# Fitting a nanobody to the helices and strand edges of (d)CMP kinase

How does a protein hold on to a surface that is part grease and part polar backbone? This site on Burkholderia (d)CMP kinase posed that problem. Hydrophobic side chains can be covered, but nearby polar groups need partners to replace the water they lose.

The target sequence: MKVCIVGPSGAGKSTIAMQLARRFNVATHEFDHVYWDMTGAEFVKNSDESMAQAIGNILEQDSWFVEGAYDKRMYPLLVECSLILRVEVSFSVRAVG

The starting nanobody, 120 residues long: QVQLQESGGGLVQAGGSLRLSCAASGSTSSIDLYGWYRQAPGKEREFVAGILRSGSTIYADSVKGRFTISRDNDTVYLQMNSLKPEDTAVYYCAAIFIDVGGGGTVYDYWGQGTQVTVSS

Computed backbone of the complex, before any changes:
Amino acid sequence: MKVCIVGPSGAGKSTIAMQLARRFNVATHEFDHVYWDMTGAEFVKNSDESMAQAIGNILEQDSWFVEGAYDKRMYPLLVECSLILRVEVSFSVRAVG
Amino acid sequence: QVQLQESGGGLVQAGGSLRLSCAASGSTSSIDLYGWYRQAPGKEREFVAGILRSGSTIYADSVKGRFTISRDNDTVYLQMNSLKPEDTAVYYCAAIFIDVGGGGTVYDYWGQGTQVTVSS
Repeated sequence: MKVCIVGPSGAGKSTIAMQLARRFNVATHEFDHVYWDMTGAEFVKNSDESMAQAIGNILEQDSWFVEGAYDKRMYPLLVECSLILRVEVSFSVRAVG
Repeated sequence: QVQLQESGGGLVQAGGSLRLSCAASGSTSSIDLYGWYRQAPGKEREFVAGILRSGSTIYADSVKGRFTISRDNDTVYLQMNSLKPEDTAVYYCAAIFIDVGGGGTVYDYWGQGTQVTVSS
């Protein structure tokens, strides 16, 4: 079972991923951690080699959930997943309630 | 509304086989995943097997190679082979709806369960 959860920041992707992971005992991965080195004071893009290695490690697993913004670098994961969930921002912009 | 009805439970000798069925009815077009869960007396409910709308499957380690989940439209099956006394439980079908709008909510629908008893 291989699922990609895509959408903008704050749309609820991590919430869906966590709820599904608990139900099916599947590992979840944040694509931001594949893309960015977050160990320093500022986020720095990982090298192409580091990204490819991290993606390869995910693809070797029998089941996985990946959540992130749609990005062409996610394409190897998107091709392999059996379900793509596109999560939308639910903000209601109502001037008068 | 989604309604789930399990059937096919019963008493079987160790090493035997059973096939469980789960008929889903109602607003089933939005269901993303189906699963089988089980609960033995005095234990927490545990995951057994799951199937995506696409047909992709996952199994708990304790049932891998013995149990097979499958789906035909709105009916979900669990083929249980090489049954053991520790497989004795009430088996529940679940349907999972993922609301991708509104902050990402996951909803579960449950059947009433079917008893499986494996005698030694």

Nothing was tested at the bench, so every structure and every effect on binding was a model's prediction. Numbering runs sequentially along each chain, without an antibody scheme. Each variant was built on, and compared with, the best design so far, called the template.

## 1. Y34->L

Under Y34->L, the predicted interface became weaker. The tyrosine, in CDR1, had only grazed target F24, yet with leucine the binder could not be placed reliably. So faint a contact hardly explained the loss; perhaps the ring supported the binder's own structure.

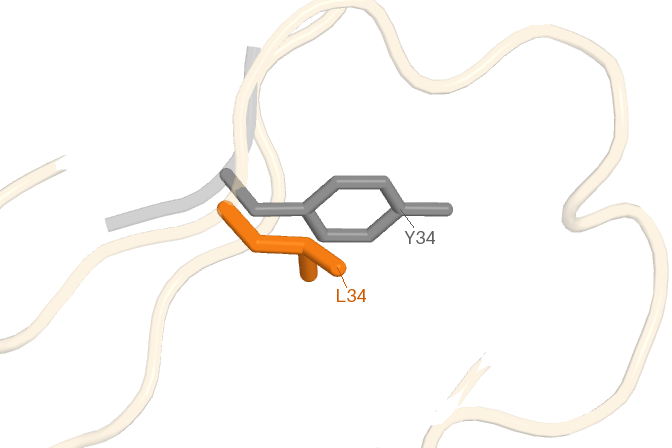
Y34->L, with no target residue near enough to draw; close-ups show old side chains in gray, new ones in orange and target residues in blue. In every panel, a dashed line is a polar contact in that particular model; only those that persist from model to model count as bonds in the text.

## 2. I51->L

Applied to the template, I51->L was binding-neutral in the prediction. Both isomers at this CDR2 position just brushed target M1, so moving the branch point apparently mattered little. The template kept isoleucine.

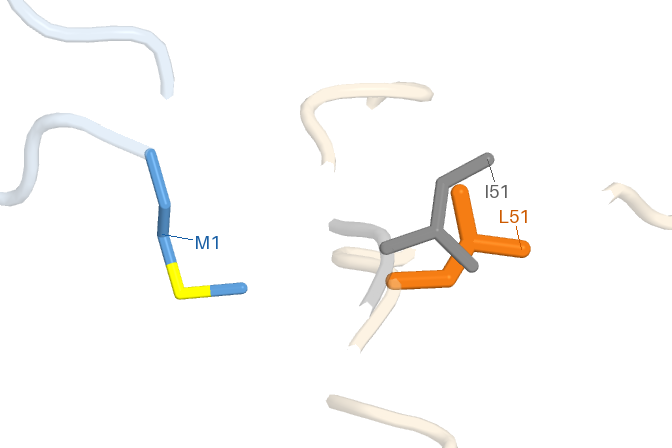
I51->L beside target M1.

## 3. S56->A

The binder carrying S56->A matched the template in predicted binding. This CDR2 serine had hydrogen-bonded to target S82 and the backbone of target M1. Alanine only skimmed them, while binder V100 gained contact with target L85. The hydroxyl seemed dispensable, perhaps because water served those partners equally well, but serine stayed.

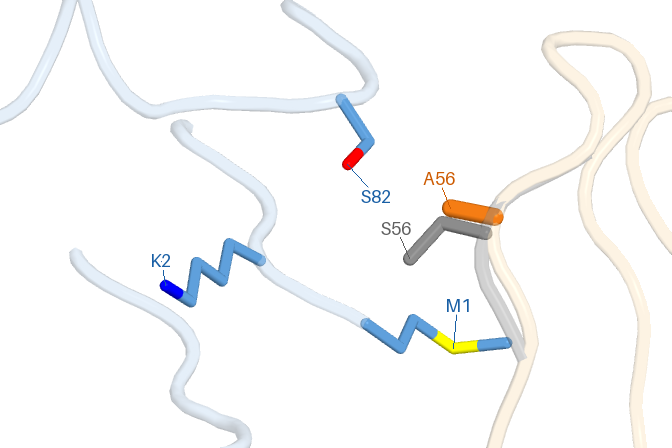
S56->A with target M1, K2 and S82.

## 4. L33->D

The variant bearing L33->D was expected to stick worse than the template. Leucine, in CDR1, had rested against target M1 and F24; with aspartate, no dependable binding arrangement emerged. Burying a carboxylate against hydrophobic side chains was the likely cost.

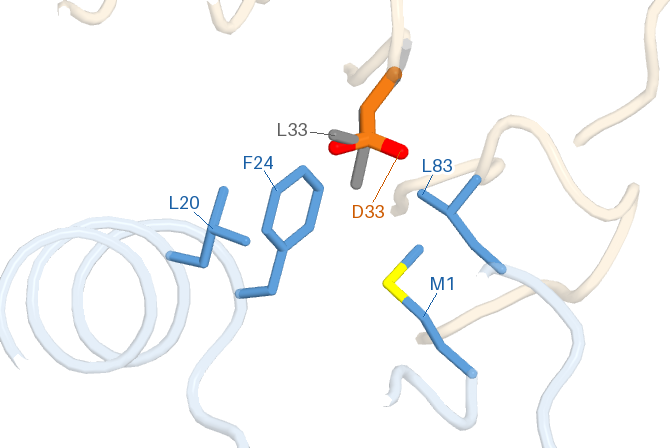
L33->D, laid onto the earlier design's pose, with target M1, L20, F24 and L83.

## 5. I58->K

With I58->K, the modelled interface grew stronger. Isoleucine, in CDR2, had lain against target M1, F24 and V26. Lysine gave up F24 but kept the others, reached target S63 and hydrogen-bonded to the backbone of target N25. Binder R53 also met target L83.

Lysine offers a long hydrocarbon stem with a polar tip, and this spot appeared to use both. The variant became the template.

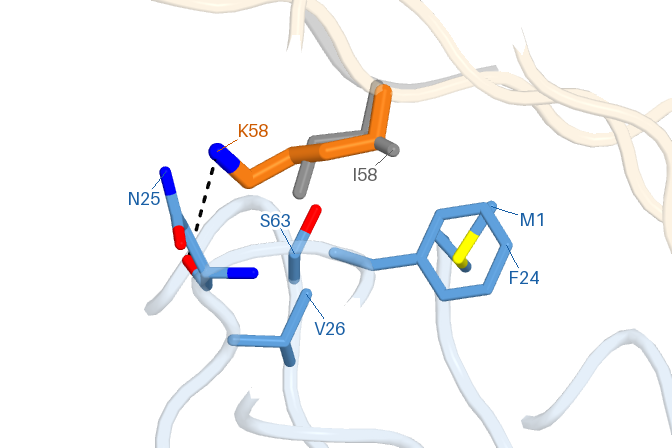
I58->K among target M1, F24, N25, V26 and S63.

## 6. G102->Q

G102->Q, in CDR3, made no real difference to computed binding. Glycine had been at the fringe of target S90, and glutamine stayed peripheral to target E88 and S90. Binder G103 gained a backbone hydrogen bond with E88, without evident benefit, and the substitution was dropped.

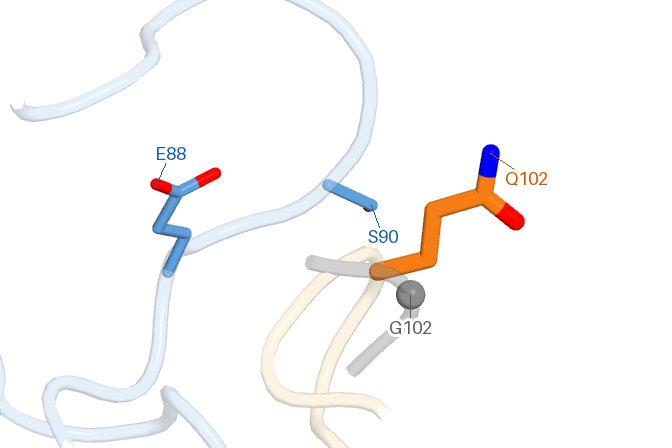
G102->Q near target E88 and S90.

## 7. L52->I and S56->F

Next came L52->I with S56->F, both in CDR2, which underperformed the template in predicted binding. Leucine had contacted target M1, V3 and L83, whereas isoleucine met M1 and S82. Phenylalanine leaned on S82 without serine's hydrogen bonds, and binder R53 and S54 lost packing contacts. The loop probably fitted less snugly, though neither substitution could be blamed alone.

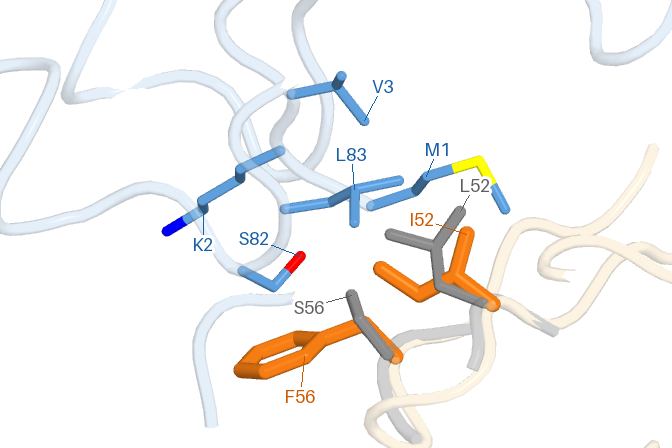
L52->I and S56->F with target M1, K2, V3, S82 and L83.

## 8. R53->K and G101->R

The binder bearing R53->K in CDR2 and G101->R in CDR3 was predicted to stick better than the template. Lysine lost arginine's contact with target L83, and the new R101, like glycine, scarcely reached target E88.

Elsewhere, binder L52 gained target S82, V100 gained target L85, and G103 formed a backbone hydrogen bond with target E88, although binder I98 left target I16. The loops may have settled differently, but these contacts gave no clear explanation. Both substitutions were carried forward.

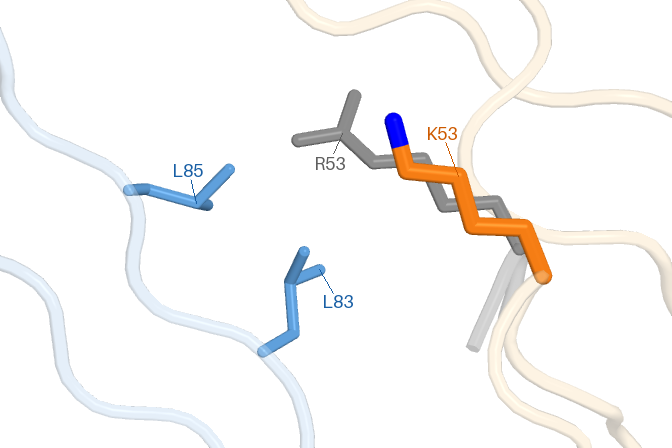
R53->K beside target L83 and L85.

## 9. T57->V

Under T57->V, the computed interface became neither stronger nor weaker. This CDR2 position bonded to target M1 backbone to backbone, which valine did equally. Binder G102 gained a backbone bond with target E88, and binder Y37 lost packing with target R23. Threonine was retained.

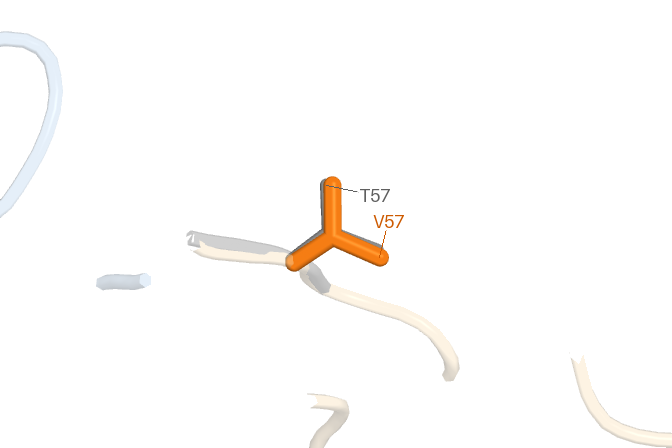
T57->V, with no target residue close enough to draw.

## 10. T57->F

Applied to the template, T57->F was also predicted to be binding-neutral. The backbone bond with target M1 survived, and binder Y37 again lost packing with target R23. Tolerance of so large a ring suggested that the main chain did the work here. The template was unchanged.

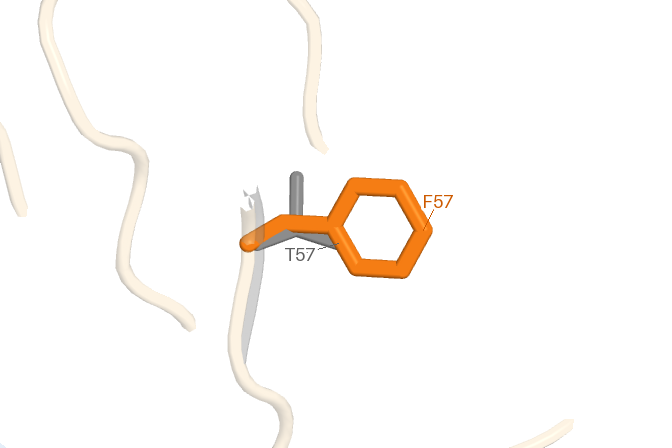
T57->F, with no target residue within drawing range.

## 11. K58->S

The variant carrying K58->S fell behind the template in modelled binding. Serine kept contact with target M1 but lost V26, S63 and the hydrogen bond to the N25 backbone. Polarity alone seemed insufficient without lysine's reach.

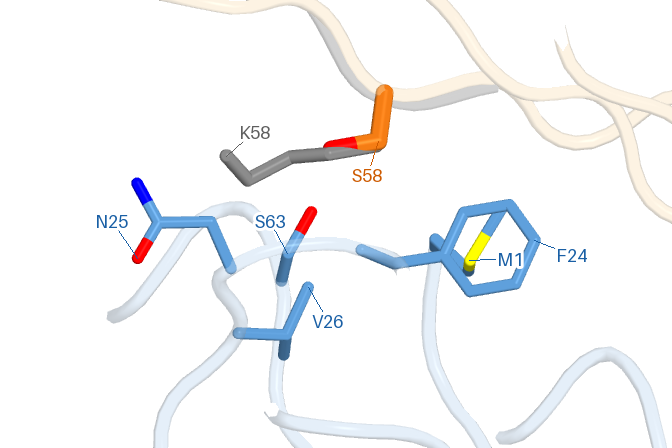
K58->S with target M1, F24, N25, V26 and S63.

## 12. K58->I and V100->T

With K58->I and V100->T, the binder was expected to hold the target less well. Isoleucine retained target M1 and V26 but lost S63 and the N25 bond. In CDR3, threonine preserved valine's contacts with target L85, R86 and E88, adding V87 and a hydrogen bond to the R86 backbone. Binder Y37, F47 and L52 each shed packing.

Losing lysine was a plausible cause, given variant 5, but threonine's own effect remained unknown.

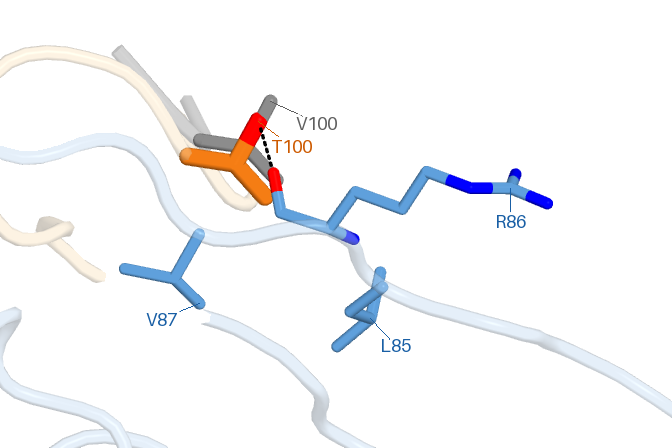
V100->T along target L85, R86 and V87.

## 13. V106->G

Under V106->G, the predicted interface weakened. This CDR3 valine had sat against Q19 and R23 on the target's helix. Glycine made no lasting contact, and the binder adopted a different pose. Valine may have anchored the loop by covering the hydrocarbon portions of those polar side chains.

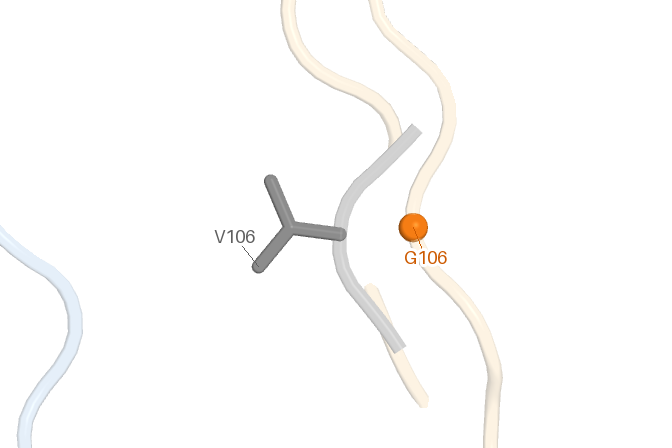
V106->G, with the old binder laid onto the new pose and no target residue close enough to draw.

## 14. S56->D, G102->Q and G104->Q

Together, S56->D, G102->Q and G104->Q left computed binding about level. Serine had by now bonded only to the target M1 backbone; aspartate nestled against target M1 and S82, hydrogen-bonding to S82 and the K2 backbone. Q102 stayed peripheral. Unlike the glycine before it, Q104 in CDR3 pressed against target A11, I16 and V87 and bonded to the backbones of A11 and E88.

Other contacts came and went, and the richer interface brought no net gain. None of these substitutions was adopted here.

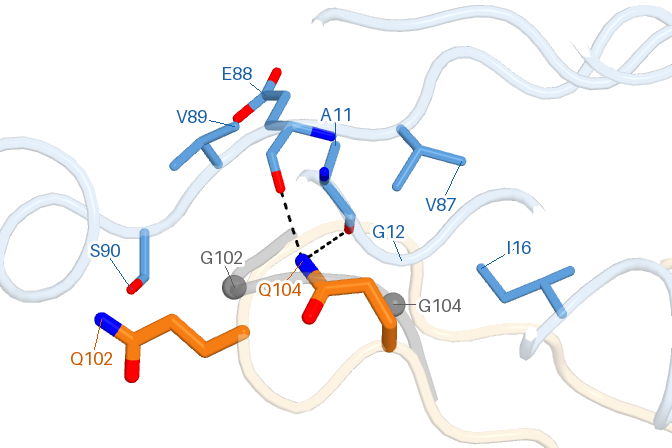
G104->Q and G102->Q near target A11, I16, V87, E88 and S90.

## 15. L33->A, S56->D and F97->I

The binder carrying L33->A, S56->D and F97->I far outperformed the template in predicted binding. Alanine gave up leucine's contact with target M1 but kept F24, without the charge tried in variant 4. Aspartate again engaged target M1, K2 and S82. Position 97, in CDR3, had no persistent target contact before or after.

Binder K53 gained target L83, S54 bonded to target S82, and I98 regained target I16, while binder L52 and V100 lost some packing. A smaller residue 33 may have let the loops reseat, but no substitution was isolated, and aspartate had made the same contacts in the neutral variant 14. All three entered the template.

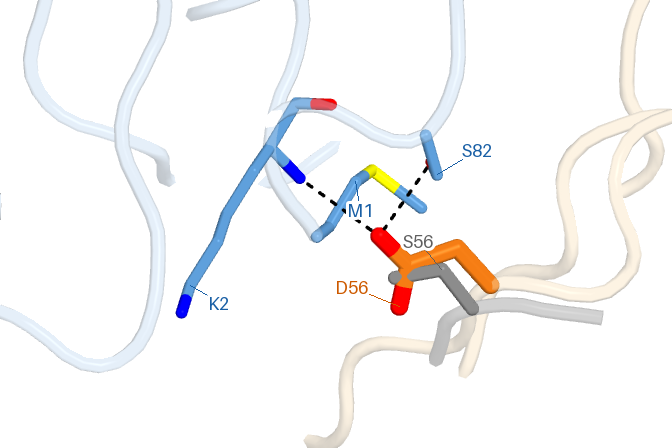
S56->D with target M1, K2 and S82.

## 16. G50->V and L52->Y

The variant bearing G50->V and L52->Y was predicted to stick far worse than the template. In CDR2, glycine had lain at the edge of target M1 and F24, and leucine against M1 and L83. After substitution, the model found no trustworthy placement. Both residues grew, so crowding by either or both was plausible.

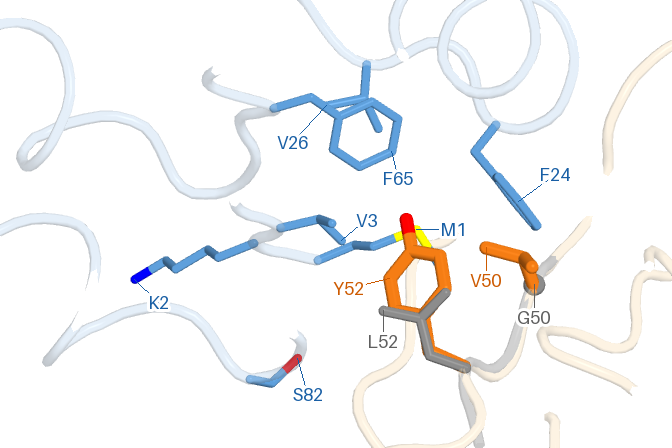
G50->V and L52->Y, laid onto the earlier design's pose, near target M1, V3, F24 and S82.

## 17. Y34->W, L52->F and T57->N

Under Y34->W, L52->F and T57->N, the modelled interface became weaker. Tryptophan, like tyrosine, only grazed target F24, and asparagine kept the backbone bond with target M1. Phenylalanine added target V3 and F24 to leucine's contacts, but binder K53 lost target L83 and binder S54 lost target S82. The ring may have displaced its neighbours, though the other substitutions could have contributed.

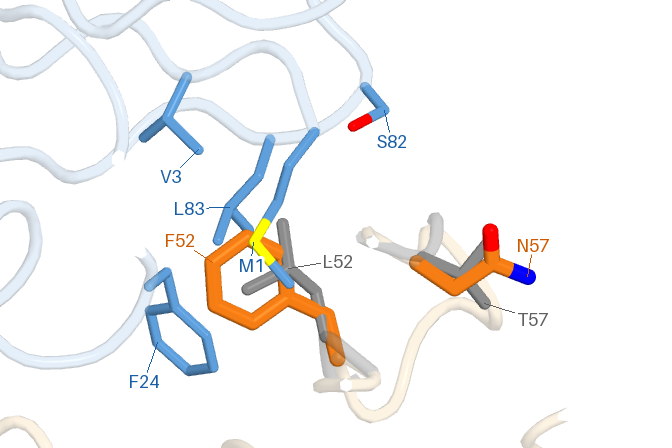
L52->F and T57->N with target M1, V3, F24, S82 and L83.

## What the target asked of a binder

The best design was variant 15, carrying L33->A, R53->K, S56->D, I58->K, F97->I and G101->R. Its predicted binding far exceeded that of the start, with a confidently modelled interface.

Its sequence: QVQLQESGGGLVQAGGSLRLSCAASGSTSSIDAYGWYRQAPGKEREFVAGILKSGDTKYADSVKGRFTISRDNDTVYLQMNSLKPEDTAVYYCAAIIIDVRGGGTVYDYWGQGTQVTVSS

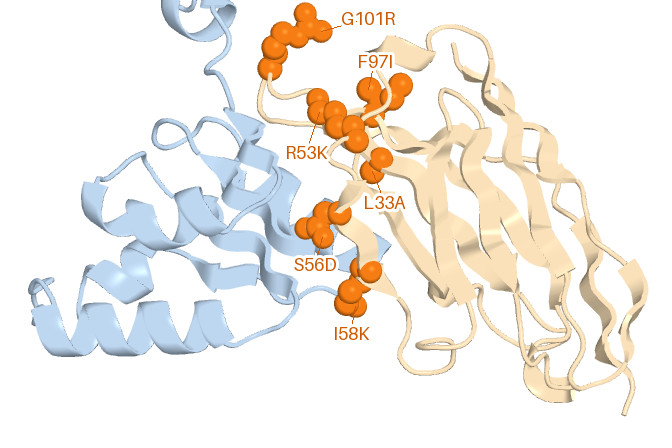
The final complex, with the target pale blue, the binder pale orange and side chains differing from the start as orange spheres.

The predictions favored nonpolar cover for the target's helix: binder A33, F47 and I96 against target F24, I98 against target I16 and L20, and V106 against target Q19 and R23. Target R23 also took a salt bridge from binder D108 and a backbone hydrogen bond from Y37, although neither binder position was varied.

Binder positions 57 and 100 bonded backbone to backbone with target M1 and E88, and 57 tolerated quite different side chains. At 58, the predictions favored lysine's length and polar tip over isoleucine or serine. Binder S54 and D56 supplied polar partners for target S82, with D56 favored only as part of a combination.

The predictions argued against a carboxylate at binder position 33, leucine at 34, glycine at 106 and added bulk around 50 and 52. Every variant replacing L52 fared worse, though always alongside other substitutions. Overall, they favored modest hydrophobic side chains that left room for their neighbours, and extra contacts alone did not guarantee a gain.